# Nanobody Design Against a Glycoside Hydrolase Family 95-like Protein

Target, glycoside hydrolase family 95-like protein from Paenibacillus chitinolyticus: MLLQSQEGMLDLLPALPSAWPSGRVKGLRARGGYEADLEWERGLLTAGRVAASAAGTLRIGYKLPFTACLDGKKAAGKSGFSEPCGLYVTDIEHEAHAVVEIRL

Starting nanobody (VHH), numbered sequentially along the chain as shown: QVQLVESGGGLVQAGGSLRLSCTASGRTDNNFILAWFRQAPGKERDRVSAIFLAGGLTWYHDSVKGRFTISRDNAKNTVYLQMNSLKPEDTAVYYCAAIKIDLWAGAENKVYWGQGTQVTVSS

Modelled complex:
Amino acid sequence: MLLQSQEGMLDLLPALPSAWPSGRVKGLRARGGYEADLEWERGLLTAGRVAASAAGTLRIGYKLPFTACLDGKKAAGKSGFSEPCGLYVTDIEHEAHAVVEIRL
Amino acid sequence: QVQLVESGGGLVQAGGSLRLSCTASGRTDNNFILAWFRQAPGKERDRVSAIFLAGGLTWYHDSVKGRFTISRDNAKNTVYLQMNSLKPEDTAVYYCAAIKIDLWAGAENKVYWGQGTQVTVSS
Repeated sequence: MLLQSQEGMLDLLPALPSAWPSGRVKGLRARGGYEADLEWERGLLTAGRVAASAAGTLRIGYKLPFTACLDGKKAAGKSGFSEPCGLYVTDIEHEAHAVVEIRL
Repeated sequence: QVQLVESGGGLVQAGGSLRLSCTASGRTDNNFILAWFRQAPGKERDRVSAIFLAGGLTWYHDSVKGRFTISRDNAKNTVYLQMNSLKPEDTAVYYCAAIKIDLWAGAENKVYWGQGTQVTVSS
């Protein structure tokens, strides 16, 4: 696995579940002007929302298949498994102030 | 860098109360979880309570639910643990921790620890 290939991907549920297996957060910030709201139960994501302040391409990864919906539209698509990352991944091109919702 | 200073520990009789404080210095933002852990003699350090700065969600270990309350004062960069109805089994060194969440793949959460404060509950 290349470290460079991992730096531009938002991981929807990092190692937090081992410590806190259920919870929710709002307003987690990530580099690039992103802000995430996440809910999880028993170590599994149940809802996700990512807001973007600037235009760009956001790569999203998760350990299970998911669908990303851009600004309420079903145009973002389904995730696909990435062997180098070991995660299901999708790339979302978006404008400033876009909202991406994660469906599982 | 984040530095944590705990205070408020001491000796108290069973049924009594104590309030622990943890003051953070350095940059803290919504990507932090502020937490209390404890370690009794001969035991492993265990989770007690946490507050997620993003959204203010609180979490409690089952053994302290209903007796302990975590809260924070943003103006003072301080998190508190109000401990009521204390029992001898609550005797431990209590540690404050700040956990920096990083959502980008390959990053590890950074954990900062305080020095610990002793709580002793006499029977």

Nothing here was tested at the bench; the structures and every effect on binding are a model's predictions.

## CDR2 over W20, CDR3 beside M9

The first variant carries F52->D + G55->T + W59->E + A105->W. It ranks far worse than the starting design, which stays the reference. In the reference, CDR2 residue F52 packs on the target's W20, V25 and W40, and W59 also packs on W20. G55 only grazes the target's K26. In CDR3, A105 packs on the target's M9 and shares a backbone-backbone H-bond with it. The model cannot place the variant with confidence, so its new contacts cannot be read. A likely reason is that acidic side chains at 52 and 59 suit the aromatic W20 poorly.

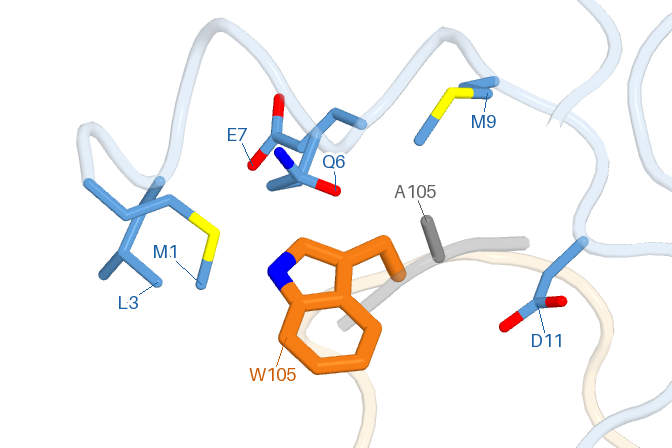
A105->W, with the new side chain in orange, the old one in gray and target residues including M9 and D11 in blue, laid onto the reference's pose. Each close-up shows one of several predicted models, with close polar atoms joined by dashes; the description keeps to bonds found in a majority of the models.

The next variant combines I33->K + A54->P + G55->L + L103->Q. The predicted effect is strongly negative, and the starting design remains the reference. There, CDR1 residue I33 packs on the target's W20, while A54 in CDR2 packs on L28 and pairs backbone to backbone with K26. CDR3 residue L103 packs on the target's L10, P14 and L28 and has a backbone-backbone H-bond with D11. Again the modelled pose is not reliable. The new lysine and glutamine probably fit these nonpolar contacts badly, though the four mutations cannot be separated.

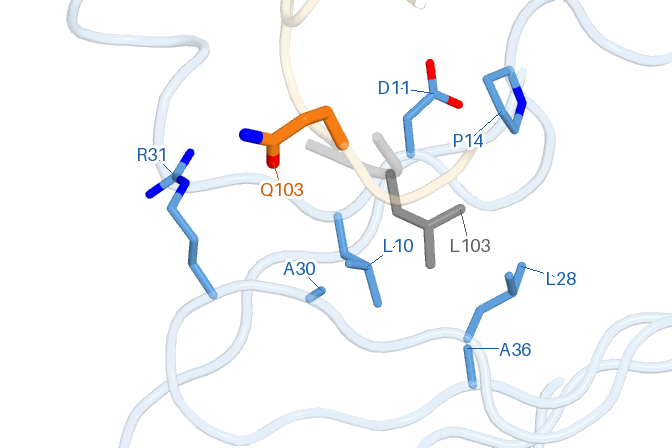
L103->Q beside the target's L10, D11, P14 and L28, laid onto the reference's pose.

I51->F + A105->R come next, and this variant ranks better, so it becomes the reference. Position 51, in CDR2, has no steady target contact before or after. R105 keeps the alanine's backbone H-bond and packing with the target's M9. It adds packing on L87, a salt bridge with D11 and a side-chain H-bond to the backbone of C85. The gain plausibly comes from the positive arginine meeting the negative D11, but any share owed to F51 is unknown.

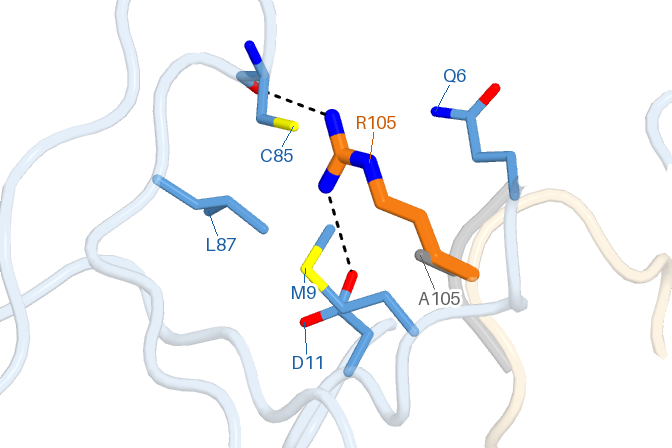
A105->R beside the target's M9, D11, C85 and L87.

## The CDR3 tip

With R105 in place, the next variant tests L103->Q + W104->Y. It is expected to hurt binding badly, and the reference does not change. L103 packs on the target's L10 and L28 and keeps its backbone pairing with D11. W104 covers much more: it packs on G8, M9, L10, A30, R31, Y34 and L58, and its side chain H-bonds to the backbone of R31. No trustworthy pose emerges for the variant. A polar side chain at 103 and a smaller aromatic at 104 may both give up packing, and the pair cannot be split.

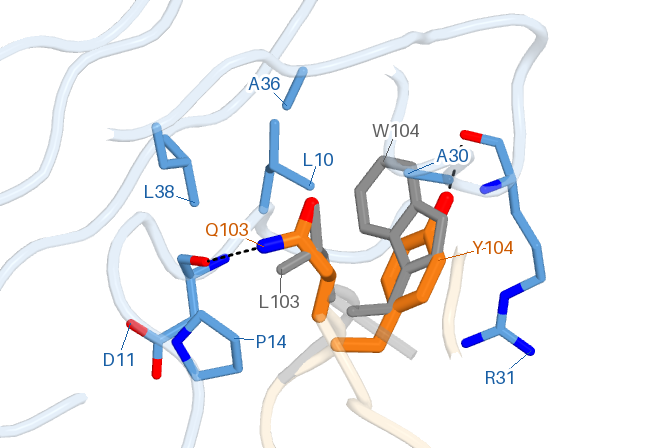
L103->Q and W104->Y beside the target's L10, D11, P14, A30 and R31.

## CDR2 from W20 to K26

F52->L + L57->D move the focus to CDR2. The variant ranks worse, and the reference is kept. L52 still packs on the target's W20 but no longer on V25. Position 57 trades its packing on G23 for packing and a salt bridge with R24. Nearby, A54 loses its backbone pairing with K26 and its packing on V25 and L28, while L53 gains V25 and I101 gains L28. The new charge pair apparently does not repay what A54 loses.

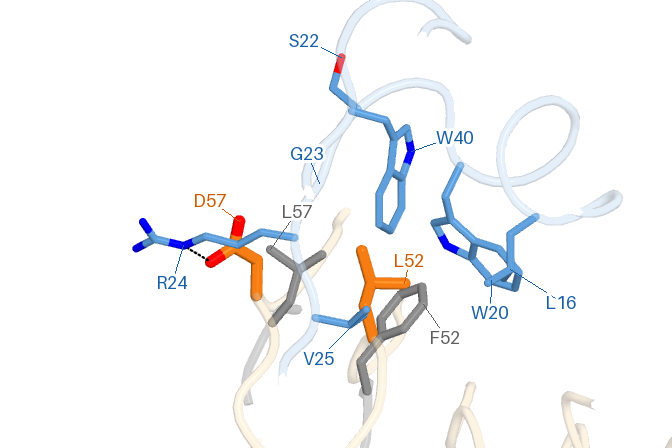
F52->L and L57->D beside the target's W20, G23, R24 and V25.

The variant with A54->G + L57->G ranks about level with the reference, which therefore stays. G54 drops the alanine's packing on the target's V25 and L28 but retains the backbone pairing with K26. G57 has no steady contact where L57 packed on G23. Elsewhere, N30 loses its H-bond to the backbone of G27 and W104 its packing on L58, while I101 gains L28. The surviving backbone pairing with K26 may be why trimming these side chains costs so little.

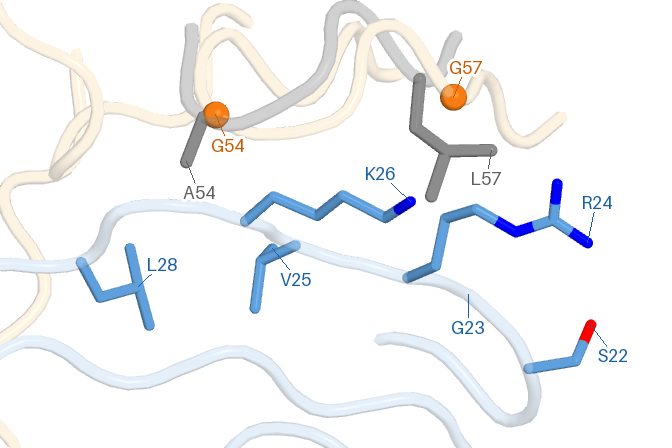
A54->G and L57->G beside the target's G23, R24, V25, K26 and L28.

## CDR3 and CDR2 together

I99->K + L103->V + W104->P + R105->Y change four CDR3 positions at once. This variant ranks far worse, leaving the reference as it was. I99 barely reaches the target's W20, but the other three matter more: L103 packs on L10 and L28, W104 spreads from G8 to L58, and R105 pairs with D11. The variant's pose is too uncertain to interpret. Proline lacks the broad aromatic surface of tryptophan, and tyrosine cannot form arginine's salt bridge, so losses at both positions are plausible.

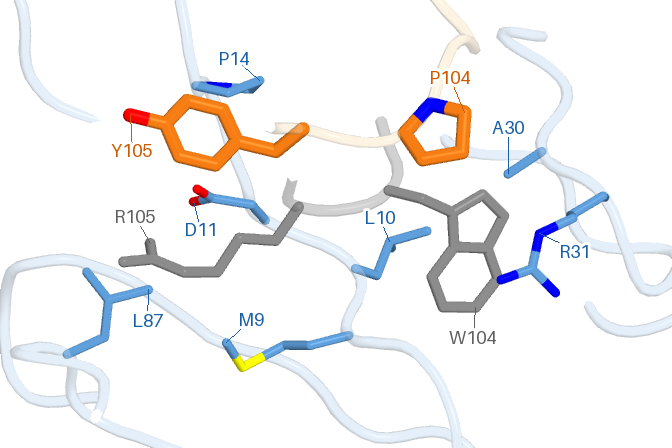
W104->P and R105->Y beside the target's M9, L10, D11, A30, R31 and L87, laid onto the reference's pose.

Next, F52->L returns, now with R105->S. The predicted effect is positive, and this variant becomes the reference. L52 keeps the phenylalanine's packing on the target's W20 and V25. S105 keeps the backbone H-bond and packing with M9 but gives up L87, C85 and the salt bridge with D11. Meanwhile L57 shifts from G23 onto W20 and W40, and T58 gains a backbone H-bond to W20, though R47 loses its packing on A19 and W20. The smaller leucine may make room for L57 on the tryptophans; the serine brings no new contact of its own.

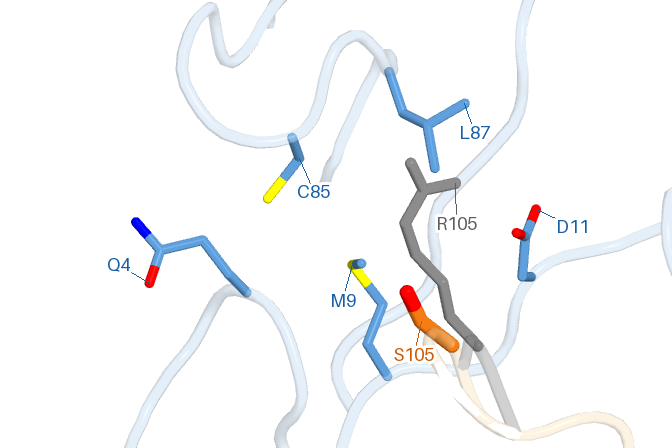
R105->S beside the target's M9, D11, C85 and L87.

G55->D + T58->M form the next variant, which ranks far worse; the reference holds. G55 only brushes the target's R24 and V25, and T58 contributes a backbone H-bond to W20. The variant has no dependable pose. The contacts do not explain the size of the drop, since an acid near R24 could even look favorable on charge alone.

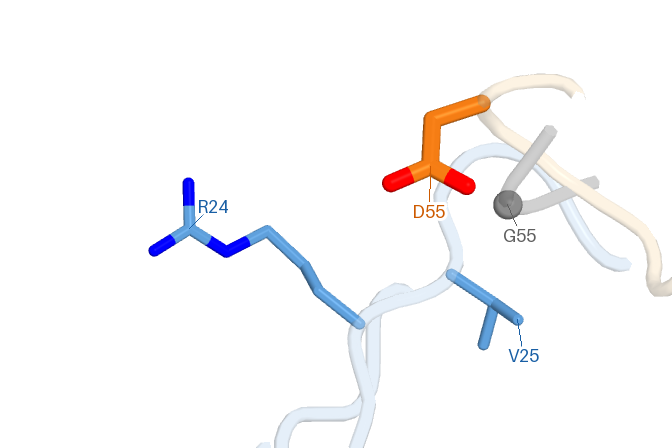
G55->D beside the target's R24 and V25, laid onto the reference's pose.

The following variant carries T28->I + S105->R + E108->K + K110->I. It ranks better and takes over as the reference. R105 again packs on the target's M9 and L87 and forms the salt bridge with D11, keeping the backbone H-bond to M9. Position 28 in CDR1 and positions 108 and 110 in CDR3 have no steady target contact before or after. The restored charge pair is the likeliest reason, but the other three mutations may contribute.

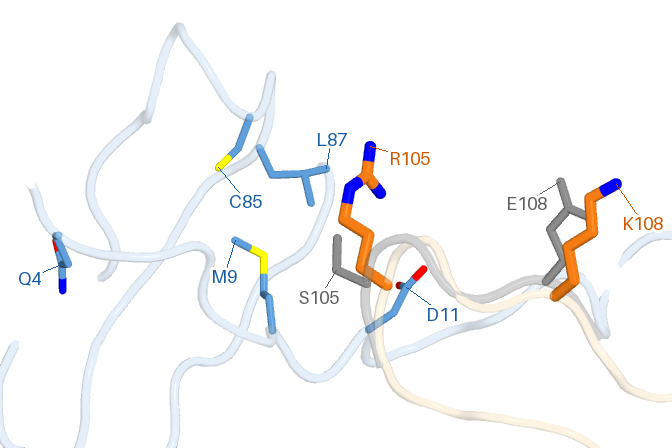
S105->R and E108->K, with the target's M9, D11, C85 and L87.

L52->F + R105->F put phenylalanine at both positions. This variant is expected to bind less well, and the reference stays. F105 packs on the target's M9, D11, C85 and L87 and keeps the backbone H-bond, but the salt bridge is gone. F52 gains W40 and loses L16, as L57 leaves W20 and W40 and T58 loses its H-bond to W20. N30 and R47 gain H-bonds to the backbones of G27 and A19. Phenylalanine has no charge to offer D11, which may explain part of the loss.

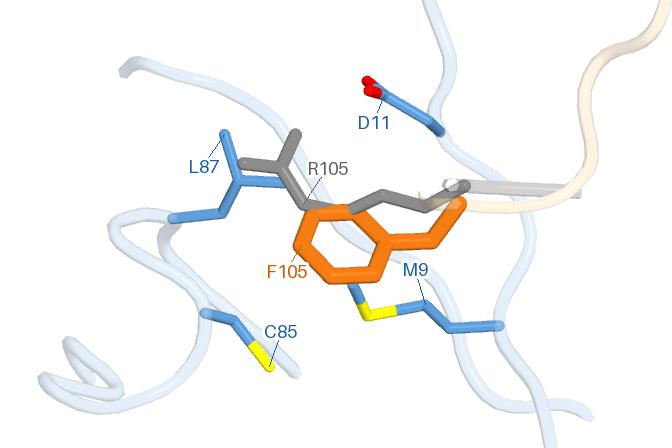
R105->F beside the target's M9, D11, C85 and L87.

L52->F + I101->T is next, and it ranks far worse, so the reference carries on. I101, in CDR3, only skims the target's P14 and L16, and T101 only skims L16 and L28. F52 loses L16, L57 loses W40 and T58 loses its H-bond to W20, while R105 gains packing on C85. Disturbed packing around W20 may contribute, but these modest changes do not account for so large a drop.

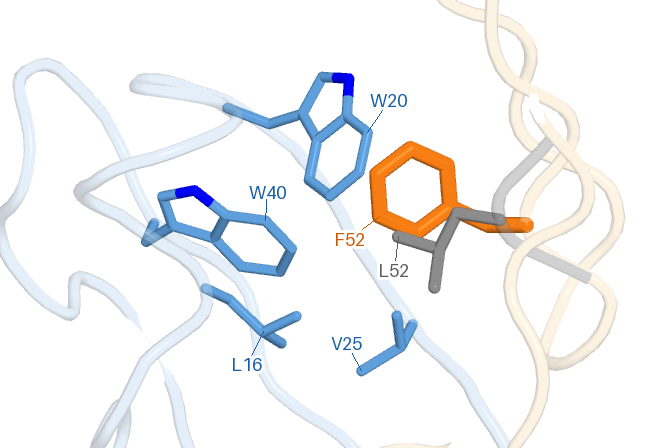
L52->F beside the target's L16, W20, V25 and W40.

## CDR1 beside R29, and the D102 charge

N31->D + L52->F bring in CDR1. The predicted effect is strongly negative, and the reference is unchanged. N31 packs on the target's L28 and R29, and its side chain H-bonds to the backbone of R29; D31 hardly touches either residue. F52 gains W40 but loses L16 and V25, and L57 again leaves both tryptophans. N30 swaps its H-bond to the K26 backbone for ones to G27 and R29, and R47 packs on A19. Losing the contacts of N31 probably matters, alongside the disturbance in CDR2.

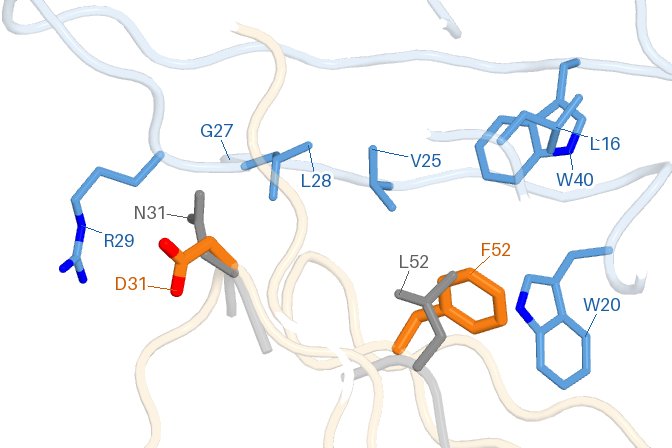
N31->D and L52->F beside the target's W20, V25, L28, R29 and W40.

N31->W + W104->D make up the next variant. It ranks far worse, and the reference stands. The mutations replace N31, with its H-bond to the R29 backbone, and W104, with its wide packing from G8 to L58. The model settles on no convincing pose. A small, charged aspartate is a poor substitute for tryptophan's large aromatic surface, although W31 may also do harm.

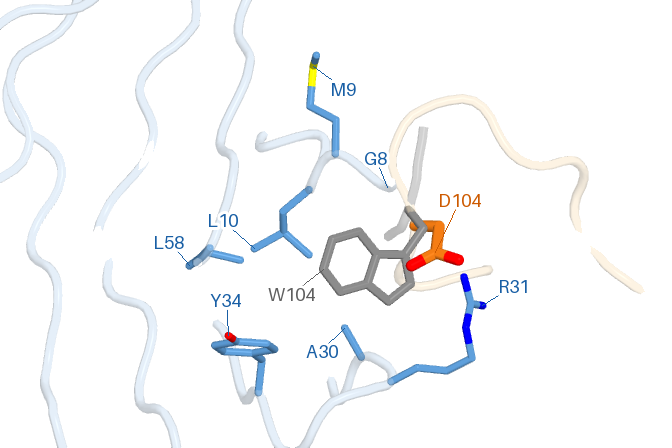
W104->D beside the target's M9, L10, A30, R31, Y34 and L58, laid onto the reference's pose.

N31->W + A50->T + L57->F + D102->Y are then combined. The variant is predicted to be far worse, so the reference remains. A50 packs on the target's W20, L57 packs on W20 and W40, and D102 in CDR3 forms a salt bridge with R31. The pose is once more unreliable. Tyrosine cannot supply the negative charge that D102 gives R31, but no single mutation can be blamed.

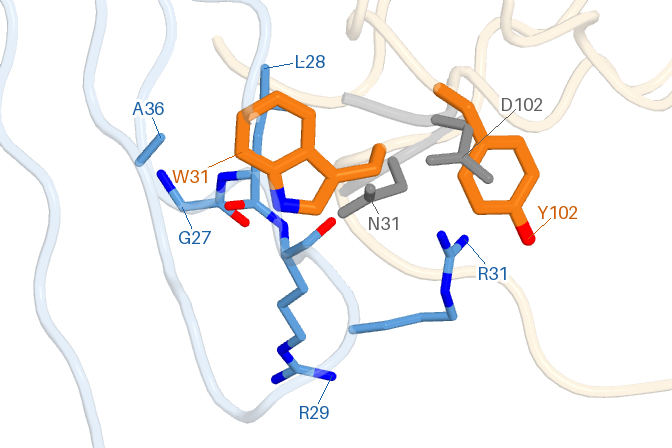
N31->W and D102->Y beside the target's L28, R29 and R31, laid onto the reference's pose.

D29->N + L57->K + W59->F + D102->Q follow, and this variant ranks worse than the reference, which is retained. Position 29 barely touches the target's R29 either way. K57 keeps W20 but loses W40, while F59 still packs on A19 and W20. Q102 loses the salt bridge with R31 and merely grazes P14. That lost charge pair is a plausible cause, with the weaker packing at 57 as another.

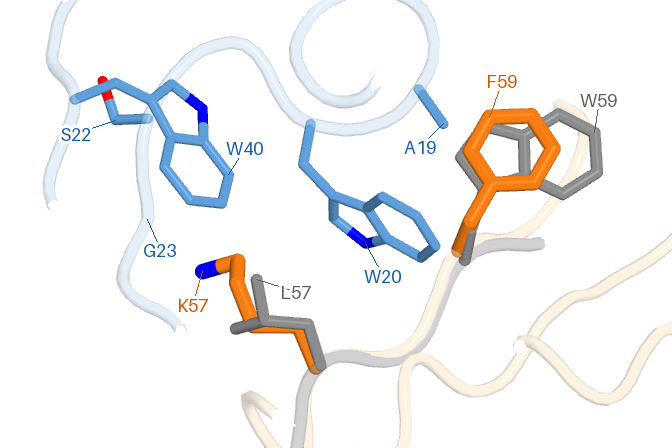
L57->K and W59->F beside the target's A19, W20, G23 and W40.

## The whole complex

The best design overall is the reference set by the variant with T28->I + S105->R + E108->K + K110->I. Relative to the start, it carries T28->I + I51->F + F52->L + A105->R + E108->K + K110->I. It ranks far better than the starting design, and its interface is modelled with confidence.

Best design: QVQLVESGGGLVQAGGSLRLSCTASGRIDNNFILAWFRQAPGKERDRVSAFLLAGGLTWYHDSVKGRFTISRDNAKNTVYLQMNSLKPEDTAVYYCAAIKIDLWRGAKNIVYWGQGTQVTVSS

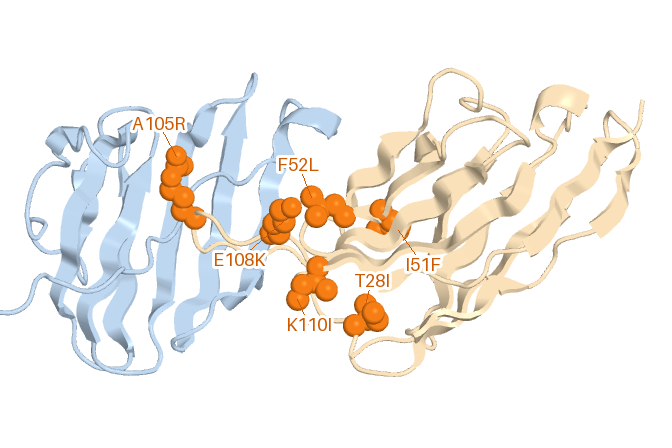
The whole complex, with the target in pale blue, the binder in pale orange and the side chains that differ from the start as orange spheres.

## What this target wants from a binder

The predictions favor a nonpolar CDR2 surface over the target's W20, V25 and W40. Leucine at 52 looks better than phenylalanine, though the two were never compared alone. Leucine at 57 is best kept: glycine, tested with A54->G, is roughly neutral, while aspartate, lysine and phenylalanine appear only in variants that lose. Position 54 should stay small and keep its backbone pairing with K26. G55 is best left alone, for reasons the contacts do not show.

In CDR3, the predictions favor leucine at 103 and tryptophan at 104; every variant that changes W104 ranks far worse, always with other mutations present. Arginine at 105 suits the acidic D11, and both variants that introduce it rank better. Serine there is tolerated alongside F52->L, whereas the aromatic replacements all appear in losing variants. An acid at 102 suits R31.

In CDR1, asparagine at 31 is the safest choice beside L28 and R29. Above all, the predictions advise against placing charge over W20 or shrinking W104, and against giving up the charge pairs with D11 and R31 without a clear gain elsewhere.